Target, ATP-dependent Clp protease adapter protein ClpS: MGNNKKDSNSNYPFASPEGEAGVQLVPKLDTPKMYKVILLNDDYTPMDFVVLVLRRFFAKTEEQATEIMLDVHKKGAGVAGVFSLEIAEMKVMQVNQFAQLNQYPLKSTLEEEA

Starting nanobody binder, numbered sequentially along its chain: QVQLVESGGGLVQAGGSLRLSCAASGRTDFISITGWFRQAPGKEREIVGAIFSWLTGPYYADSVRGRVTISRDYAQNTVYLQMNSLKPEDTAVYYCAAARRVPFGLLGTPESYDYWGQGTQVTVSS

The predicted pose of the binder on its target:
């Protein structure tokens, strides 16, 4: 066995990450998938609270936050921001927990960006 | 309490312009939204647009976008509705309304507003 030669890097052509890389590969490129954080309309959460959420957790100006809030009102749902999966999950949790602490039913969710 | 008084209504020919005023008095420092509504005969009261205490620019309903402008004079505590290119379908009683807080899903819902003026008639003839 000593052909560490092919082991031309003693690296591990045979050491695919178990289970996962055995056949699957690590994606060859690229940017990770991005996710939209979506706010959902409701008939109980005050407008100024929605603006506060957008300013605090999504770094929106008052003008941007108001525009997004009005869009959510008009369409039933709207995009608060776009992030990598882990960050988007954190934003959803932050929004929903903050709303719950203030006793409002405001909800957010994720959607993969195409 | 807050009192709202509309003025500036009247008869105008199609294509004309009209400026409505909503003068507010009383304890207005906690009002977060002032809206313009209208009610045509036989129809439900509908929002025309609104102005927010935290923002300079107003909101406009799609039906009037591009034809109306809402502005505020803070010194006189007055909100204006400038209407241009008027059409017969704009014939309605126009109301000013105000609220401390409105749920964002109920922005155009009259029952969400705490204070109302008595309305001013606008009639657009062909």
């Amino acid at each position: 066995m000593g052909n560490n030669k092919k082991d031309s890097n003693s690296n591990y052509p045979f050491a695919s990450p178990e289970g996962e890389a055995g056949v699957q590969l690590v994606p060859k490129l690229d940017t990770p998938k991005m996710y939209k954080v979506i706010l959902l309309n409701d008939d109980y959460t005050p407008m100024d609270f929605v603006v506060l959420v957008l300013r605090r957790f999504f770094a929106k100006t008052e003008e941007q936050a108001t525009e997004i809030m009005l869009d959510v009102h008009k369409k039933g749902a709207g995009v608060a921001g776009v992030f990598s999966l882990e960050i988007a999950e954190m934003k959803v949790m932050q929004v929903n927990q903050f709303a719950q602490l203030n006793q409002y039913p405001l909800k957010s969710t994720l959607e993969e960006e195409a | 309490q807050v009192q709202l008084v509309e003025s500036g209504g009247g008869l105008v020919q199609a294509g004309g312009s009209l400026r409505l005023s909503c003068a507010a008095s009383g304890r207005t420092d906690f009002i977060s939204i002032t809206g313009w509504f209208r009610q045509a005969p036989g129809k439900e009261r509908e929002i025309v647009g609104a102005i927010f205490s935290w923002l300079t620019g107003p909101y406009y309903a799609d039906s009037v976008r591009g034809r109306v402008t809402i502005s505020r004079d803070y010194a006189q505590n007055t909100v204006y509705l400038q209407m241009n290119s008027l059409k017969p379908e704009d014939t309605a009683v126009y109301y000013c309304a105000a609220a401390r807080r409105v749920p964002f899903g109920l922005l155009g819902t009259p029952e969400s507003y705490d204070y109302w003026g008595q309305g001013t008639q606008v009639t657009v003839s062909s």

Every structure here, and every gain, loss or lack of change in binding, is a computational estimate rather than a measurement.

## Variant 1: position 103

What does P103F do in the binder's CDR3 loop?

Prediction: It is computed to be strongly unfavorable. Pro103 rests against target Asp43 and Tyr44, whereas phenylalanine touches Tyr44, Thr45 and Pro46. Neighboring binder Phe104 also loses target Met47, suggesting that proline helps hold the loop in position. The starting design remains the parent.

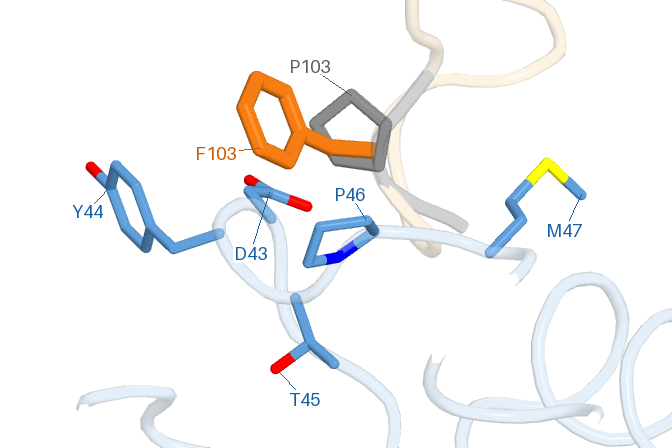
P103F beside target Asp43, Tyr44, Thr45, Pro46 and Met47, with the old side chain gray, the new one orange and the target blue. Dashes in these pictures mark polar contacts in a single prediction; some don't hold up in repeat predictions, and the text doesn't count them.

## Variant 2: position 104

How does F104I in CDR3 fare?

Prediction: This replacement is predicted to strengthen binding. Isoleucine keeps phenylalanine's backbone hydrogen bonds to target Thr45 and His73 and its packing on Met47, Val50, Met69 and Val72. It gives up Asn41, Asp42 and Leu106 of the target but adds packing on His73.

Binder Phe52 now reaches target Met69 and binder Gly105 hydrogen-bonds to target Asn41, although binder Asp62 loses its salt bridge to target Lys74. The smaller, branched side chain probably seats better in this hydrophobic pocket. The variant becomes the parent.

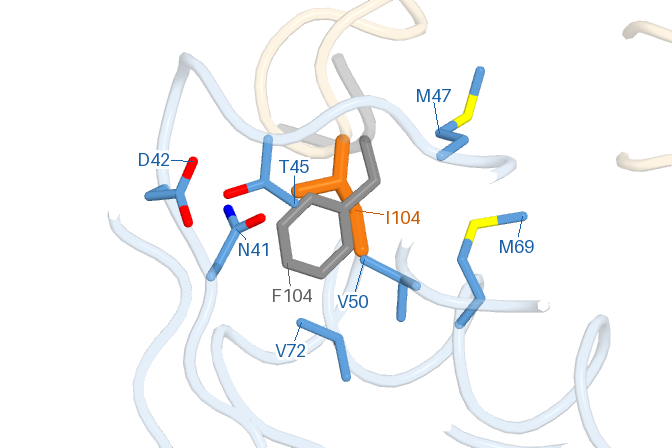
F104I among target Asn41, Asp42, Thr45, Met47, Val50, Met69 and Val72.

## Variant 3: positions 103 and 105

What happens with P103I and G105Y in CDR3?

Prediction: The pair is computed to be highly unfavorable, leaving no reliable bound structure. In the parent, Pro103 lies against target Asp43 and Tyr44, while the Gly105 backbone hydrogen-bonds to target Asn41 and Asp42. Either replacement could distort this closely fitted stretch.

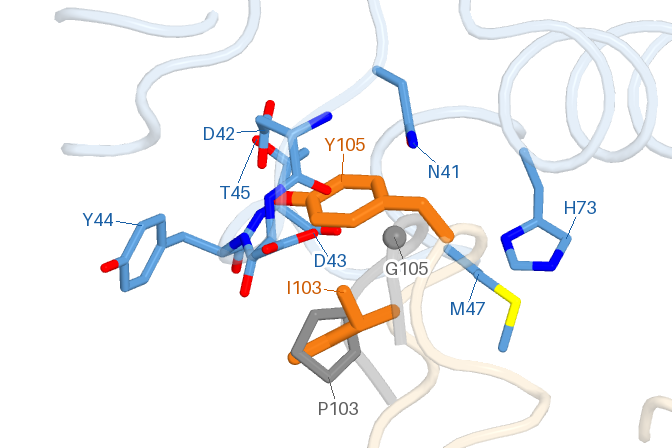
P103I and G105Y laid onto the parent's pose, near target Asn41 to Thr45, Met47 and His73.

## Variant 4: positions 104 and 106

And the CDR3 replacements I104Y and L106Y?

Prediction: They are predicted to weaken binding severely, and the binder cannot be placed with confidence. Ile104 occupies the target's hydrophobic pocket, and binder Leu106 leans on target Asp43. Tyrosine adds bulk and a hydroxyl at each site, but this pair cannot show which matters.

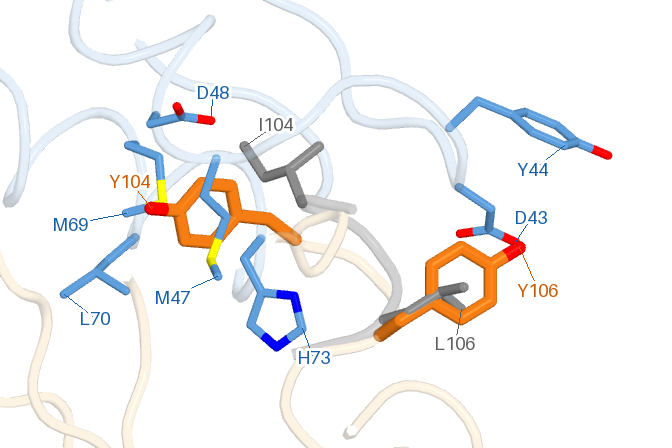
I104Y and L106Y laid onto the parent's pose, near target Asp43, Tyr44, Met47, Met69 and His73.

## Variant 5: position 106

What does L106Y do alone?

Prediction: It too is computed to be strongly unfavorable, with no dependable pose. A rigid ring may fit poorly where leucine meets target Asp43. Since this replacement suffices for a large loss, the effect of I104Y remains unknown.

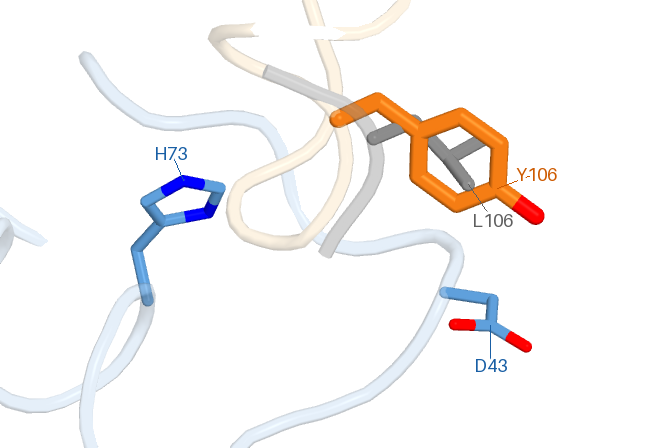
L106Y near target Asp43 and His73.

## Variant 6: positions 57 and 58

How do G57I and P58A affect CDR2?

Prediction: Together they are computed to be favorable. Neither original residue touches the target consistently. Ile57 now packs on target Glu63 and Glu67, presumably along their hydrocarbon portions, while Ala58 makes no lasting contact. Binder Leu55 gains target Glu62, and binder Trp54 loses target Met47 and Val51.

Added packing on the target helix could explain the gain, but so could a backbone freed from proline. Both replacements enter the parent.

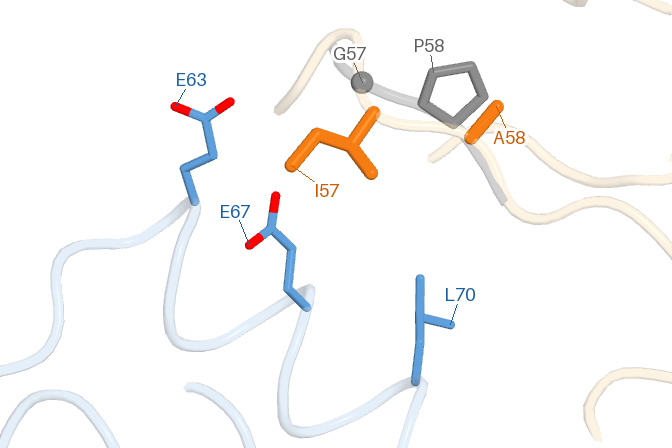
G57I and P58A near target Glu63, Glu67 and Leu70.

## Variant 7: positions 105 and 106

What follows from G105A and L106E in CDR3?

Prediction: Binding is predicted to weaken sharply, and no credible complex emerges. Alanine adds a methyl group where glycine's backbone bonds to target Asn41 and Asp42. Glutamate brings negative charge to where leucine touches target Asp43. Crowding and repulsion are both plausible.

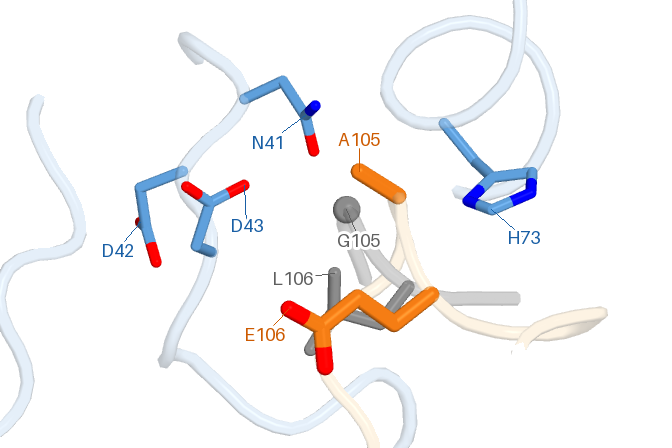
G105A and L106E near target Asn41, Asp42, Asp43 and His73.

## Variant 8: positions 52 and 101

What about F52R in CDR2 with R101G in CDR3?

Prediction: This combination is computed to be very unfavorable, and its pose is uncertain. Phe52 covers target Met47, Thr66, Met69 and Leu70, a mostly nonpolar patch unlikely to suit a charge. Glycine cannot reproduce Arg101's salt bridge to target Asp48, hydrogen bond to target Tyr104 or side-chain packing on Pro46. Either loss could be responsible.

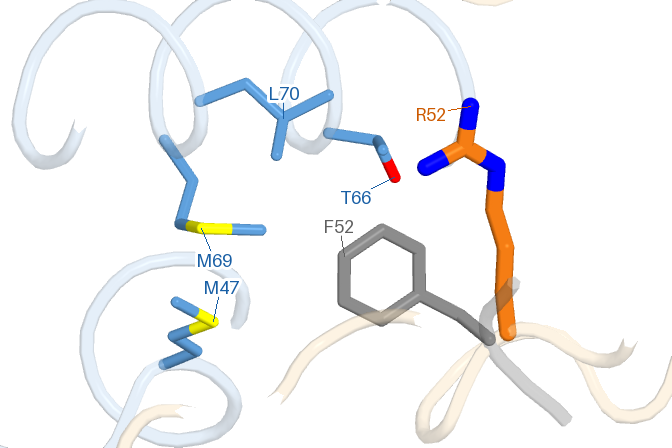
F52R beside target Met47, Thr66, Met69 and Leu70.

## Variant 9: positions 102 and 105

How does CDR3 respond to V102A and G105S?

Prediction: The variant is predicted to weaken binding greatly, with no trustworthy placement. Val102 packs on target Met47 and forms a backbone hydrogen bond with it. Alanine offers less packing surface, while serine may disturb the approach of binder position 105 to target Asn41 and Asp42.

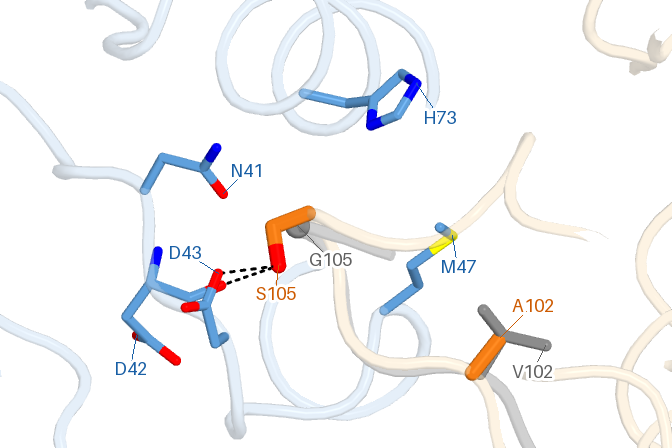
G105S and V102A near target Asn41, Asp42, Asp43, Met47 and His73.

## Variant 10: position 106

What is the effect of L106R in CDR3?

Prediction: It is computed to be about neutral. Arginine retains leucine's packing on target Asp43 and adds a hydrogen bond to that residue's backbone, without a clear benefit. A long, flexible side chain is apparently tolerated here. The parent keeps leucine.

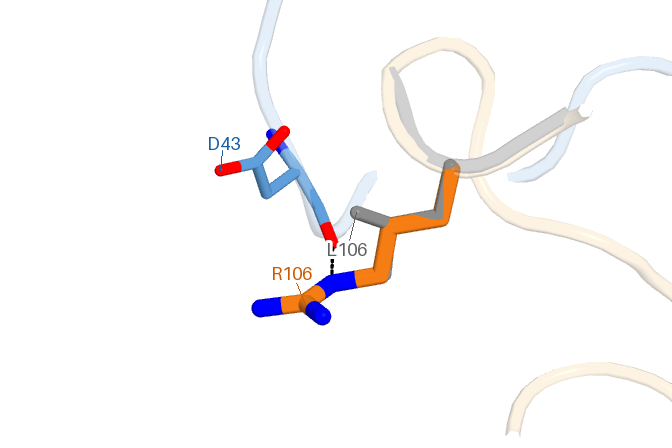
L106R beside target Asp43.

## Variant 11: position 108

What comes of G108P in CDR3?

Prediction: Binding is predicted to weaken. Glycine only grazes target His73, whereas proline packs against it, so the contacts do not explain the loss. Proline may restrict the backbone in a way this loop accommodates poorly.

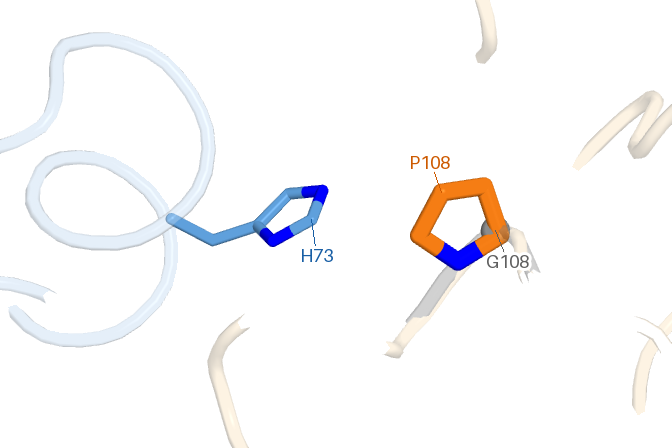
G108P beside target His73.

## Variant 12: positions 55 and 102

How do L55R in CDR2 and V102M in CDR3 fare?

Prediction: Computed binding is essentially unchanged. Arg55 loses leucine's packing on target Glu62 and Thr66 and finds no steady partner, despite the acidic surroundings. Met102 preserves valine's packing and backbone bond with target Met47, and binder Trp54 regains target Met47 and Val51. Gains and losses may cancel, and neither replacement is kept.

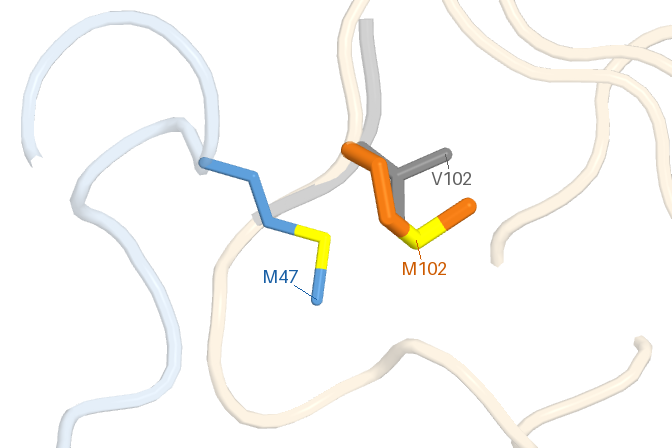
V102M beside target Met47.

## Variant 13: positions 55 and 99

What do L55S in CDR2 and A99G in CDR3 do?

Prediction: They are predicted to strengthen binding. Ser55 keeps leucine's contact with target Thr66 but drops Glu62, and binder position 99 has no steady contact before or after. Binder Ile33 in CDR1 gains target Met47, and binder Trp54 recovers target Met47 and Val51.

Smaller side chains may let the loops settle around Met47, though neither replacement is isolated. Trp54 recovers the same contacts in the neutral variant 12, so these alone seem insufficient. This variant becomes the parent.

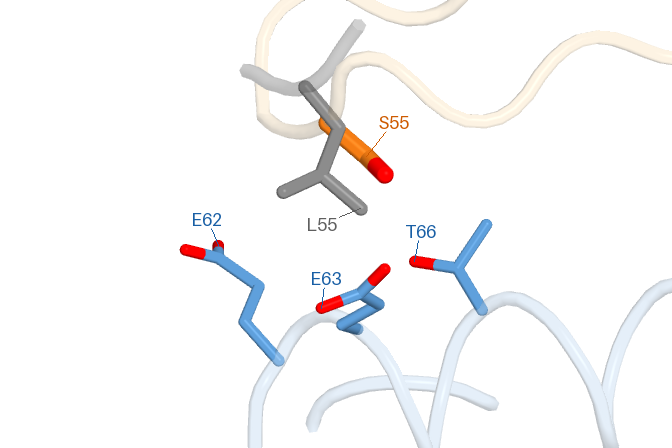
L55S near target Glu62, Glu63 and Thr66.

## Variant 14: positions 59 and 105

What results from Y59H in CDR2 and G105D in CDR3?

Prediction: The result is computed to be strongly unfavorable, without a convincing bound arrangement. Tyr59 lies across target Leu70, His73 and Lys74, and histidine offers a smaller, more polar ring. Aspartate at binder position 105 adds bulk and negative charge near target Asp42 and Asp43, a likely mismatch.

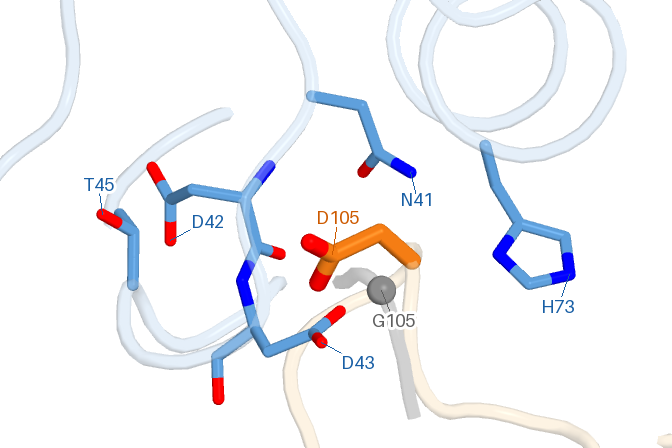
G105D laid onto the parent's pose, near target Asn41, Asp42, Asp43, Thr45 and His73.

## Variant 15: positions 59 and 101

And Y59V in CDR2 with R101K in CDR3?

Prediction: Little change in binding is predicted. Val59 keeps target Leu70 but loses His73 and Lys74. Lys101 retains packing on target Pro46 and the salt bridge to Asp48, but not the hydrogen bond to target Tyr104. Binder Ser55 also loses target Thr66. The lost contacts appear dispensable in this combination, and the parent stays unchanged.

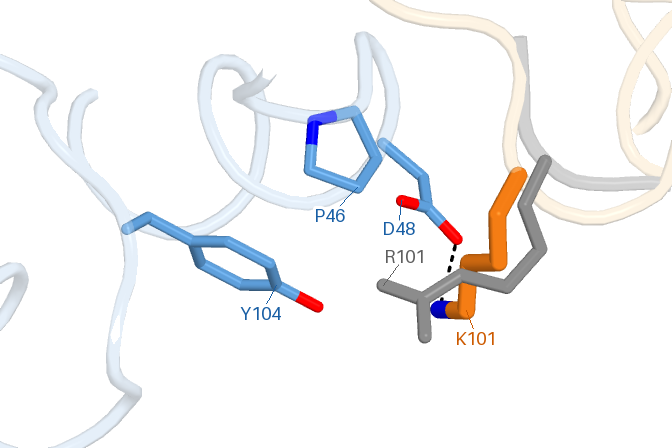
R101K near target Pro46, Asp48 and Tyr104.

## Variant 16: position 106

How does L106F in CDR3 compare?

Prediction: It is computed to be unfavorable. Phenylalanine packs on target Asp43 as leucine does, so the contacts give no clear cause. Alongside the larger loss with tyrosine and the neutral arginine, this suggests that rigid aromatic shape matters more than length.

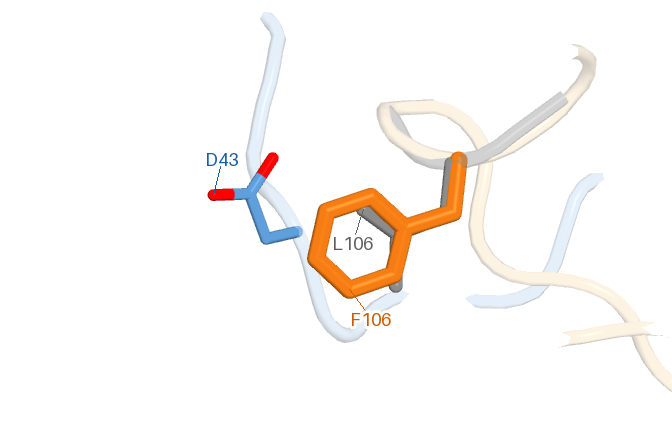
L106F beside target Asp43.

## Variant 17: positions 55 and 105

What happens with S55A in CDR2 and G105D in CDR3?

Prediction: A large drop in binding is predicted, with no reliable pose. Alanine removes the hydroxyl of Ser55, which touches target Thr66, and aspartate displaces the glycine bonded to target Asn41 and Asp42. Every variant replacing Gly105 fares very poorly, which implicates that position, although it is never changed alone.

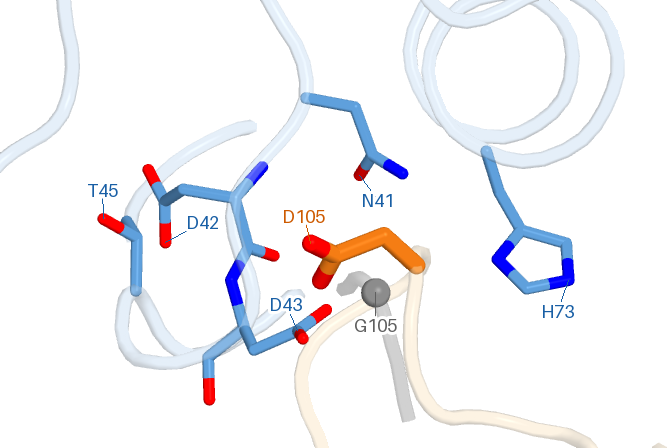
G105D laid onto the parent's pose, beside target Asn41, Asp42, Asp43, Thr45 and His73.

## The resulting design

The best design overall is variant 13, carrying L55S, G57I, P58A, A99G and F104I. It is predicted to bind far better than the starting nanobody, with a confidently modelled interface.

Its sequence: QVQLVESGGGLVQAGGSLRLSCAASGRTDFISITGWFRQAPGKEREIVGAIFSWSTIAYYADSVRGRVTISRDYAQNTVYLQMNSLKPEDTAVYYCAAGRRVPIGLLGTPESYDYWGQGTQVTVSS

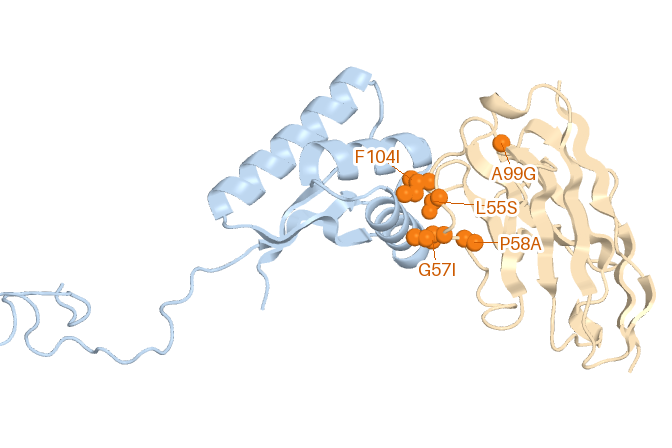
The final complex, with the target pale blue, the binder pale orange and side chains that differ from the start as orange spheres.

## What ClpS wants from a binder

The predictions favor a CDR3 whose backbone hydrogen-bonds to target Asn41, Asp42, Thr45, Met47 and His73. Binder position 104 supplies the hydrophobic anchor among target Met47, Val50, Met69 and Val72, with isoleucine preferred to phenylalanine. It is best flanked by Pro103 and Gly105. Binder position 101 appears to suit a positive charge facing target Asp48, position 102 a nonpolar side chain against target Met47, and position 106 leucine or arginine.

In CDR2, the favored design lays Phe52, Trp54, Ile57 and Tyr59 along the target helix from Glu62 to Lys74. Its Ile57 and Ala58, like its small Ser55 and Gly99, are supported only as pairs.

The predictions argue against phenylalanine at binder position 103, aromatic rings at 106 and proline at 108. On evidence from paired replacements, they also discourage any side chain at 105, or putting arginine at 52 while removing it from 101.